# Reading a nanobody interface on a YCII-related protein

The target is a YCII-related domain-containing protein from Actinomycetes, or possibly one domain of it: MPTFAVTYSYSDDTAAGRDQHRPRHVEFLQSQFDGGRLVKSGPFGPDEAPGALLLITGESKADVEALMDQDPFFQNDRVEERSIRQWNIFFGANEK

The starting binder is a 122-residue nanobody: QVQLVESGGGLVQAGGSLRLSCAASGRTSDIYQIGWFRQAPGKERDIVAAINLVEGRIYYADSVKGRFTISRDNAKNTVYLQMNSLKPEDTAVYYCNAVARSSYTGNWYVSWGQGTQVTVSS

The site is a helical stretch of the target running from Ala15 to Phe33. Residues are numbered sequentially along each chain, rather than by an antibody scheme. Every structure here is modelled, and every verdict on binding is a prediction drawn from the modelled interface, not a measurement. Each design edits the incumbent, the best binder so far, and is compared with it.

## Around the target's Arg22 and Pro23

Val99, in the binder's CDR3, rests against the target's Arg22 and Pro23. What is the predicted effect of Val99Pro on binding?

Prediction: negative. Proline keeps both contacts, and binder Trp112 now leans on target Glu27, so the contacts do not explain the decline. Proline's restricted backbone may suit the loop poorly.

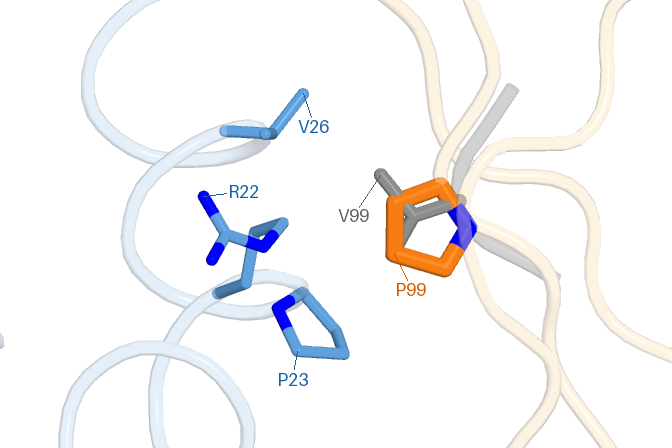
Val99Pro beside Arg22, Pro23 and Val26, with the old side chain gray, the new one orange and the target's residues blue. Here and below, any dashes link polar atoms that lie close in one sampled model; the text goes by what most predictions agree on, which may be fewer bonds.

Tyr32, in CDR1, also lies against the target's Arg22. Suppose Tyr32Phe removes its hydroxyl. What would happen to binding?

Prediction: it would probably weaken. The ring still meets Arg22, and binder Asp46 even gains a salt bridge to target Arg24. The hydroxyl may suit these polar surroundings, though no lost hydrogen bond accounts for the result.

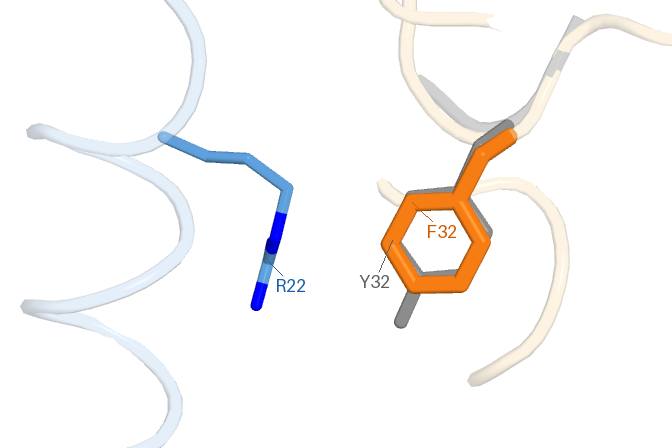
Tyr32Phe beside the target's Arg22.

Now Tyr32Gln replaces that ring on Arg22, while Asn97Gly removes a CDR3 side chain touching the target's Pro23. Does the pair give the target a stronger partner?

Prediction: no, a weaker one. Neither new residue holds a steady contact, although binder Trp112 picks up Pro23. Lost packing is a plausible cause, but the two edits cannot be separated.

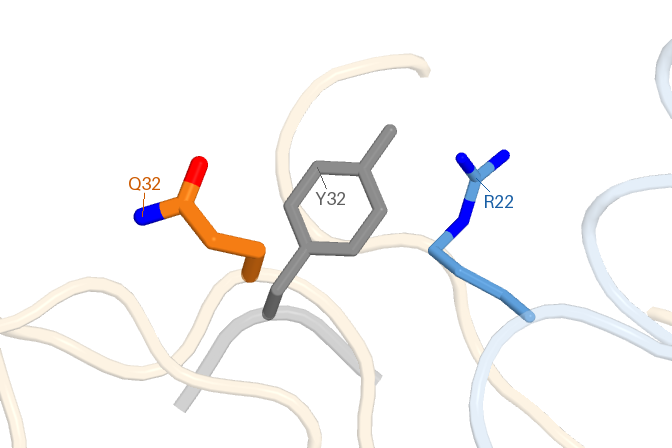
Tyr32Gln beside the target's Arg22.

## Around the target's Asp19 and Gln20

Binder Gln33 sits against the target's Asp19 and Arg22, hydrogen bonding to Arg22 and to the backbone of Asp19. Binder Tyr59 contacts and hydrogen bonds to target Gln20. Is a design with Gln33Glu and Tyr59His worse than the incumbent?

Prediction: yes, worse. His59 preserves the Gln20 interactions, and Trp112 adds packing on Glu27. Glu33 forms a salt bridge with Arg22, but loses the backbone hydrogen bond and puts negative charge beside Asp19. That trade may be unfavorable, though histidine could also contribute.

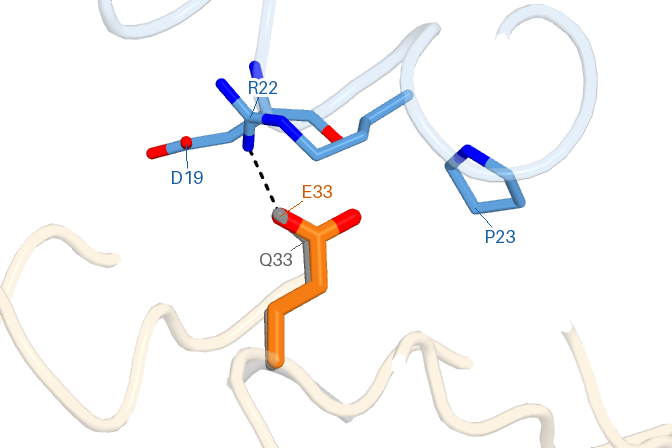
Gln33Glu among the target's Asp19, Arg22 and Pro23.

Arg57, in CDR2, touches the target's Ala15 and forms a salt bridge with Asp19, while lying near the similarly charged Arg22. Which way does Arg57Ser move binding?

Prediction: downward. Serine hydrogen bonds to Asp19 but gives up the salt bridge and the Ala15 contact. Together these seem to be worth more than relief from repulsion by Arg22.

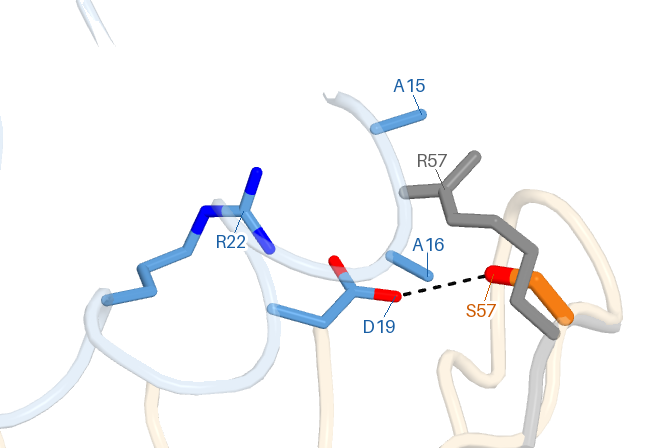
Arg57Ser with the target's Ala15, Ala16, Asp19 and Arg22.

## Along CDR3

Binder Val110 nestles against the target's Pro23, Val26 and Glu27. If Val110Thr is introduced, what becomes of binding?

Prediction: probably little change at all. Threonine has nearly the shape of valine, keeps the same neighbors and adds a hydrogen bond to Glu27. That bond may only repay the cost of taking a hydroxyl out of water. Valine stays.

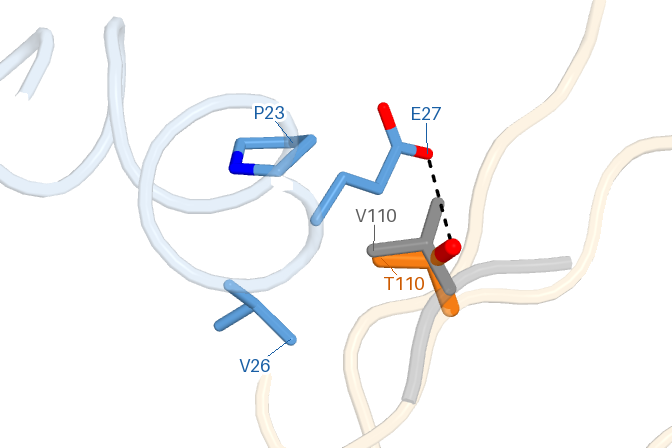
Val110Thr against the target's Pro23, Val26 and Glu27.

Binder Ser103 has no steady contact with the target. Does Ser103Arg make a stronger partner than the incumbent?

Prediction: yes, a stronger partner. Arginine makes no steady contact either, so the interface offers no direct explanation. An effect on loop conformation or longer-range electrostatics is possible. Ser103Arg is carried forward in the new incumbent.

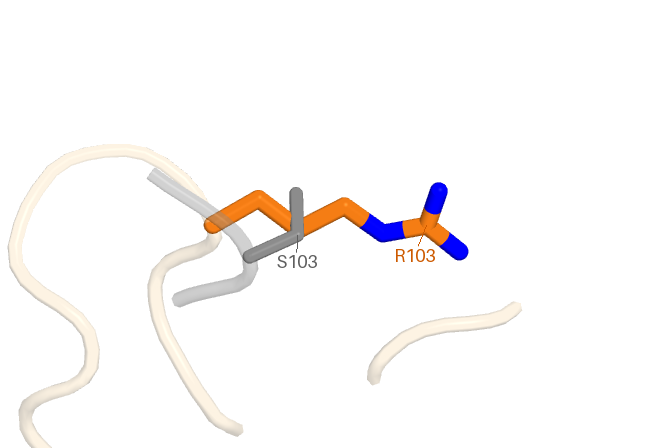
Ser103Arg, with no target residue close enough to be drawn.

The next design combines Gln33Ser, shortening the side chain that bridges target Asp19 and Arg22, with Val99Ile, enlarging the one on Arg22 and Pro23. Is it worse than the incumbent?

Prediction: yes, far worse. Ile99 keeps valine's contacts, but Ser33 has no steady hold on the target. Binder Asn52 also loses its packing and hydrogen bond with Asp19, and binder Arg45 loses a backbone hydrogen bond with target Arg24. The polar network appears to unravel, though neither edit is tested alone.

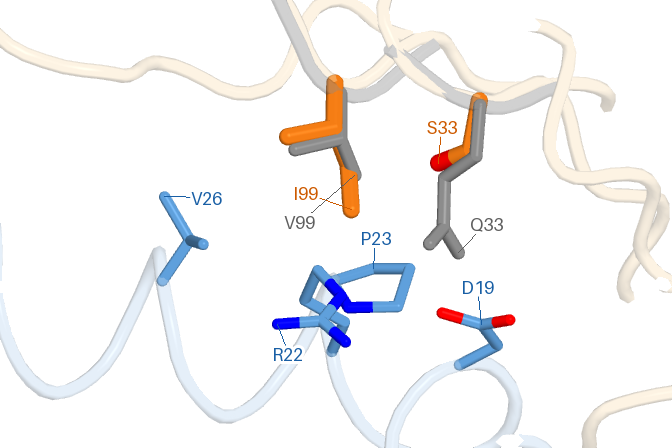
Val99Ile and Gln33Ser with the target's Asp19, Arg22, Pro23 and Val26.

Binder Asn107 only grazes the target's Gln30 and Phe33, while Trp108 lies on its Val26. What is the effect of Asn107Leu together with Trp108Leu?

Prediction: strongly negative. Leu107 now packs against Phe33 and Leu108 still reaches Val26, so the contacts alone give little warning. The loop may miss the bulk of tryptophan or the backbone preferences of asparagine.

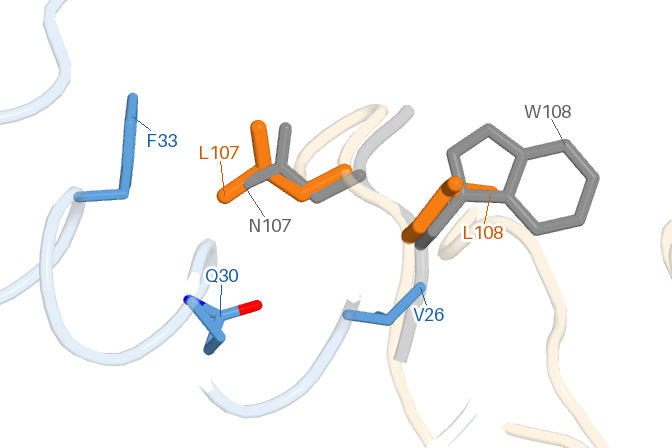
Trp108Leu and Asn107Leu near the target's Val26, Gln30 and Phe33.

## The middle of the interface

Ala50, in CDR2, just brushes the target's Asp19, and Val99 rests on Arg22 and Pro23. Suppose both grow, through Ala50Leu and Val99Leu. How would binding respond?

Prediction: it would probably weaken a great deal. Leu50 meets target Gln20, and Leu99 keeps Arg22 but trades Pro23 for Val26. Binder Gln33 loses both its packing and its hydrogen bond with Arg22, which suggests that the added bulk disturbs the fit.

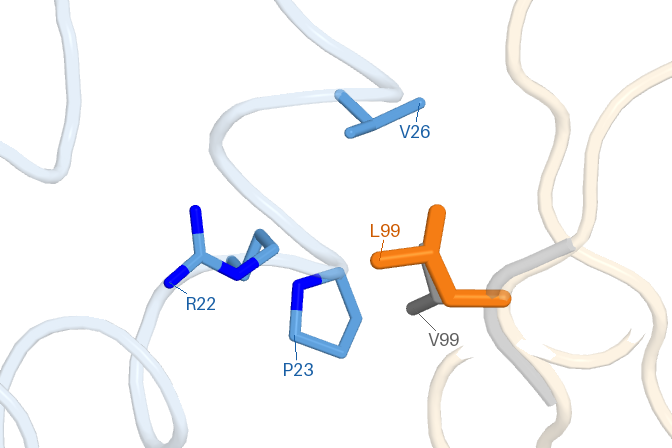
Val99Leu beside the target's Arg22, Pro23 and Val26.

Take Ala50Leu alone, again replacing that faint touch on Asp19. Does the target get a stronger partner than the incumbent?

Prediction: no, a weaker one. Leucine presses on Asp19, while binder Arg57 gains target Ala16 and moves clear of Arg22. A large nonpolar group may crowd this polar patch. The loss is smaller than with both leucines, suggesting that Val99Leu adds harm of its own in that pair.

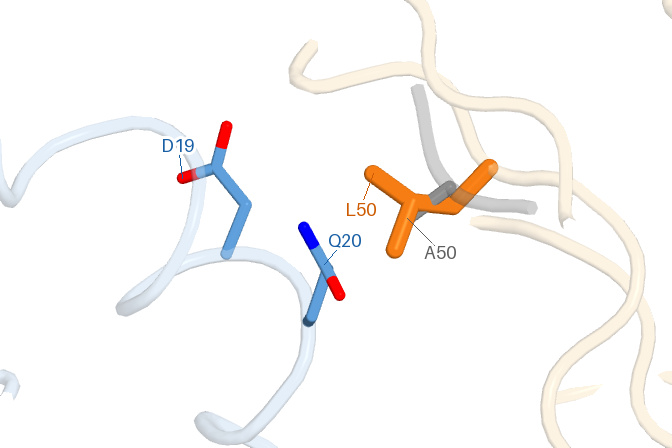
Ala50Leu beside the target's Asp19 and Gln20.

Binder Asn97 sits against the target's Pro23. Is the Asn97Ser design worse than the incumbent?

Prediction: no, they are comparable. Serine hardly reaches Pro23, so asparagine's contact seems to contribute little, perhaps because an amide is an indifferent match for a nonpolar ring. The incumbent keeps Asn97.

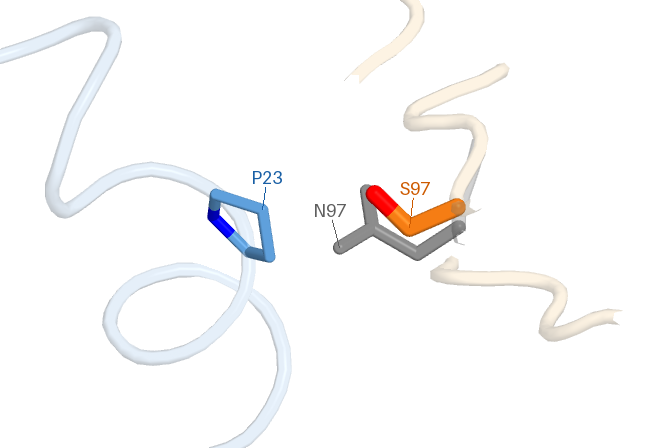
Asn97Ser beside the target's Pro23.

Val99Asn puts an amide where valine meets target Arg22 and Pro23, and Asn107Gln lengthens the residue skimming Gln30 and Phe33. What is their combined effect?

Prediction: strongly negative. The modelled complex has no reliable arrangement, so no new contacts can be described. Losing a nonpolar side chain against Pro23 could contribute, but the edit at 107 may matter too.

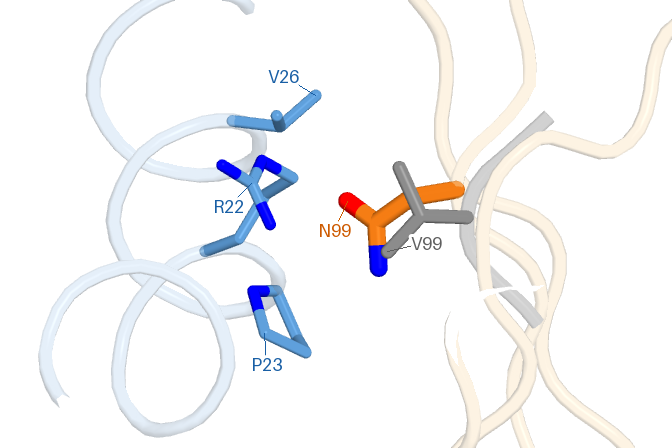
Val99Asn with the target's Arg22, Pro23 and Val26.

Return to binder Gln33, with its hydrogen bonds to the target's Asp19 backbone and Arg22. What would Gln33Lys do to binding?

Prediction: it would probably weaken sharply. Again the binder finds no trustworthy placement. Lysine might attract Asp19, but it cannot accept a hydrogen bond from Arg22 and would bring positive charge beside it. A neutral amide, which both donates and accepts, seems better matched.

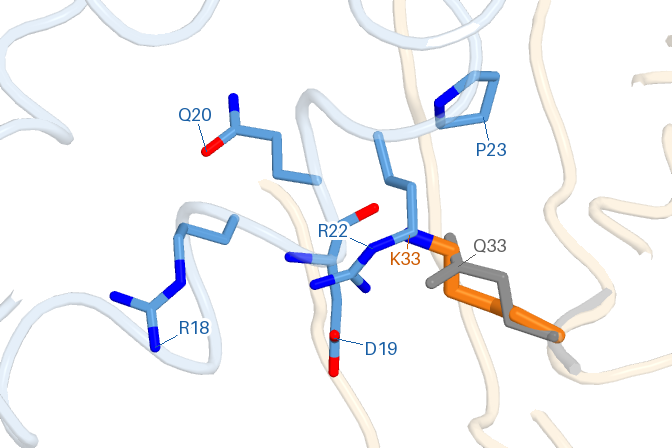
Gln33Lys laid onto the earlier design's pose, with the target's Arg18, Asp19, Gln20, Arg22 and Pro23.

Binder Ala50 is at the edge of contact with target Asp19, as is binder Tyr109 with Val26. Do Ala50Tyr and Tyr109Leu together make a stronger partner?

Prediction: no, a much weaker one. Tyr50 extends to target Pro23, while Leu109 only skims Val26 and Gln30. Crowding at 50 would agree with the leucine result, although Tyr109 may also help support CDR3.

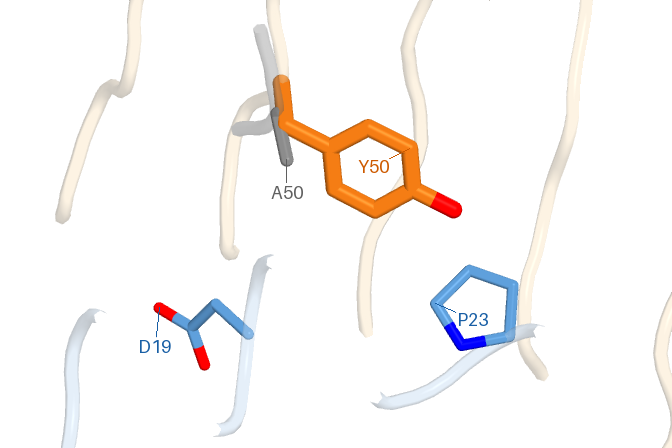
Ala50Tyr with the target's Asp19 and Pro23.

Tyr59Met replaces the ring that contacts and hydrogen bonds to target Gln20, and Asn97Val replaces the amide against Pro23. Is this design worse than the incumbent?

Prediction: no, it is better. Met59 packs on Gln20 without the hydrogen bond, Val97 packs on Pro23, and binder Arg57 adds a contact with target Ala16. Valine may suit the proline ring better than asparagine or serine, and flexible methionine may settle more easily, but the gain belongs to the pair. Both edits join Ser103Arg in the new incumbent.

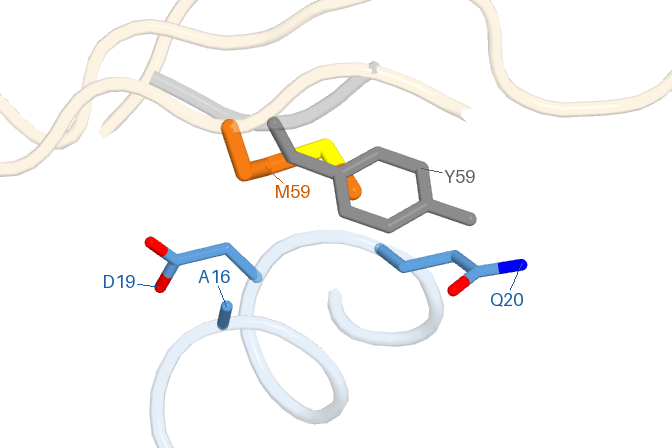
Tyr59Met near the target's Ala16, Asp19 and Gln20.

## Across the three loops

In this incumbent, Gln33 still bridges target Asp19 and Arg22, while Trp108 only lightly touches Val26 and Gln30. What is the effect of Gln33His with Trp108Phe?

Prediction: negative. Phe108 remains marginal, and binder Val99 gains target Val26. His33 keeps its packing and the Asp19 backbone bond, and reaches Pro23, but the hydrogen bond to Arg22 disappears. That loss is a plausible cause, although the smaller ring at 108 cannot be excluded.

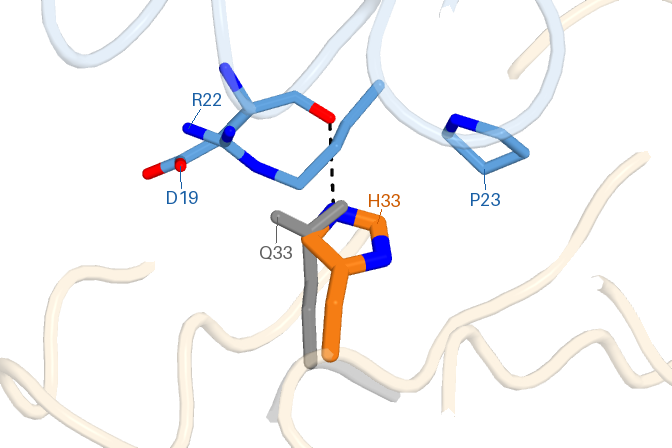
Gln33His among the target's Asp19, Arg22 and Pro23.

Suppose Val99Ser shrinks the side chain lying on the target's Arg22 and Pro23. What would happen to binding?

Prediction: it would probably weaken. Serine keeps Arg22 but loses Pro23, and a renewed contact between binder Trp108 and target Val26 does not appear to compensate. Taken with the other edits here, this suggests a need for valine's particular size and shape as well as its nonpolar surface.

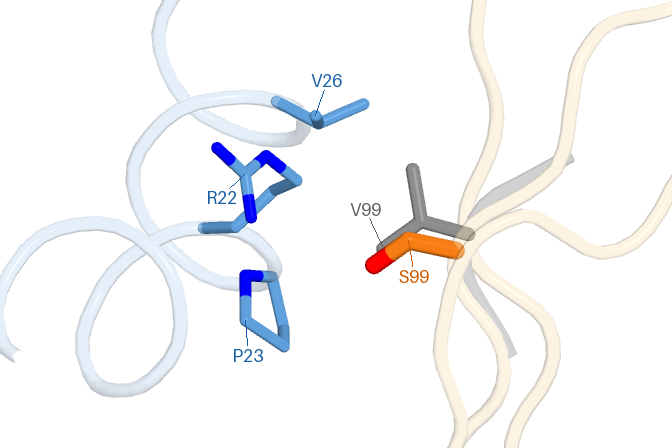
Val99Ser beside the target's Arg22, Pro23 and Val26.

Binder Arg57 now lies along target Ala15 and Ala16, salt-bridged to Asp19 and still near Arg22. Binder Tyr109 scarcely meets Val26. Do Arg57Ile and Tyr109Met give the target a stronger partner?

Prediction: no, a far weaker one. Ile57 has no salt bridge and only brushes the alanines, Met109 remains peripheral, and binder Val99 loses Arg22. As with serine at 57, the missing charge pair is a likely factor, though the edit at 109 may share responsibility.

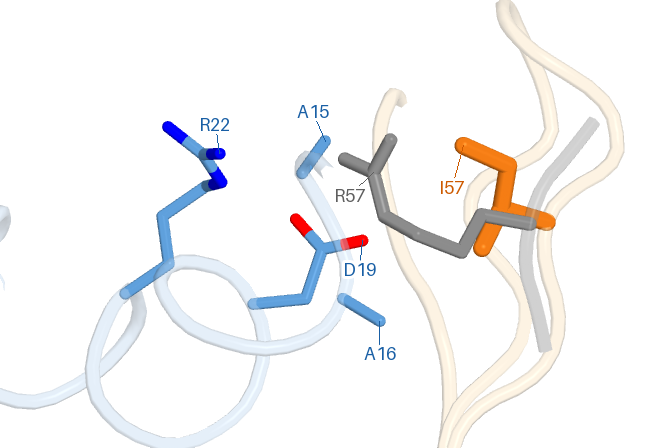
Arg57Ile with the target's Ala15, Ala16, Asp19 and Arg22.

## What the target wants

The best design carries Tyr59Met, Asn97Val and Ser103Arg. It is predicted to bind better than the starting nanobody, with a confidently modelled interface.

Its sequence is: QVQLVESGGGLVQAGGSLRLSCAASGRTSDIYQIGWFRQAPGKERDIVAAINLVEGRIMYADSVKGRFTISRDNAKNTVYLQMNSLKPEDTAVYYCVAVARSRYTGNWYVSWGQGTQVTVSS

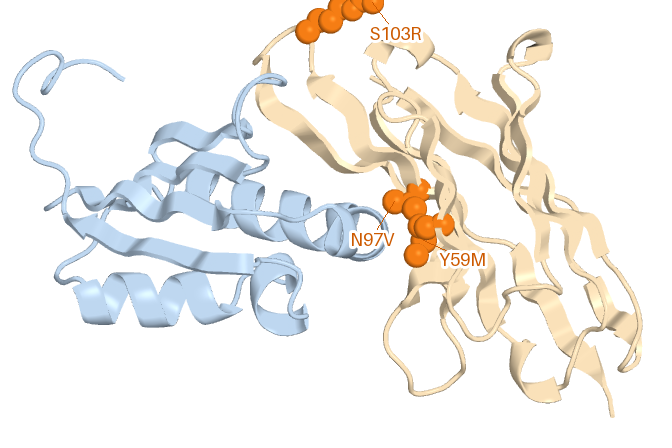
The final complex, with the target pale blue, the binder pale orange and side chains that differ from the start shown as orange spheres.

Around the target's Asp19 and Arg22, the predictions favor precise polar partners. These are a neutral amide at binder position 33 that can hydrogen bond to both, and arginine at 57 to pair with Asp19. Binder Asn52 also hydrogen bonds to Asp19, and tyrosine is preferred to phenylalanine at 32, against Arg22.

Around the target's Pro23 and Val26, they favor compact, branched side chains: valine at binder position 99, and valine or threonine at 110. Valine at 97 is favored together with methionine at 59, which rests on Gln20. Arginine at 103 is favored for reasons the contacts leave open. The binder's framework residues Phe37, Ile47 and Trp112 complete the interface on target Pro23, Gln20, and Arg24 and Glu27 respectively, though none is tested by an edit.

The predictions argue against charge at binder position 33, bulk at 50, a different shape at 99 and loss of the salt bridge at 57. They also suggest caution at 107 to 109, where every edit comes in a pair that fares worse. An added contact is not enough by itself: several designs gain one and are still predicted to bind less well.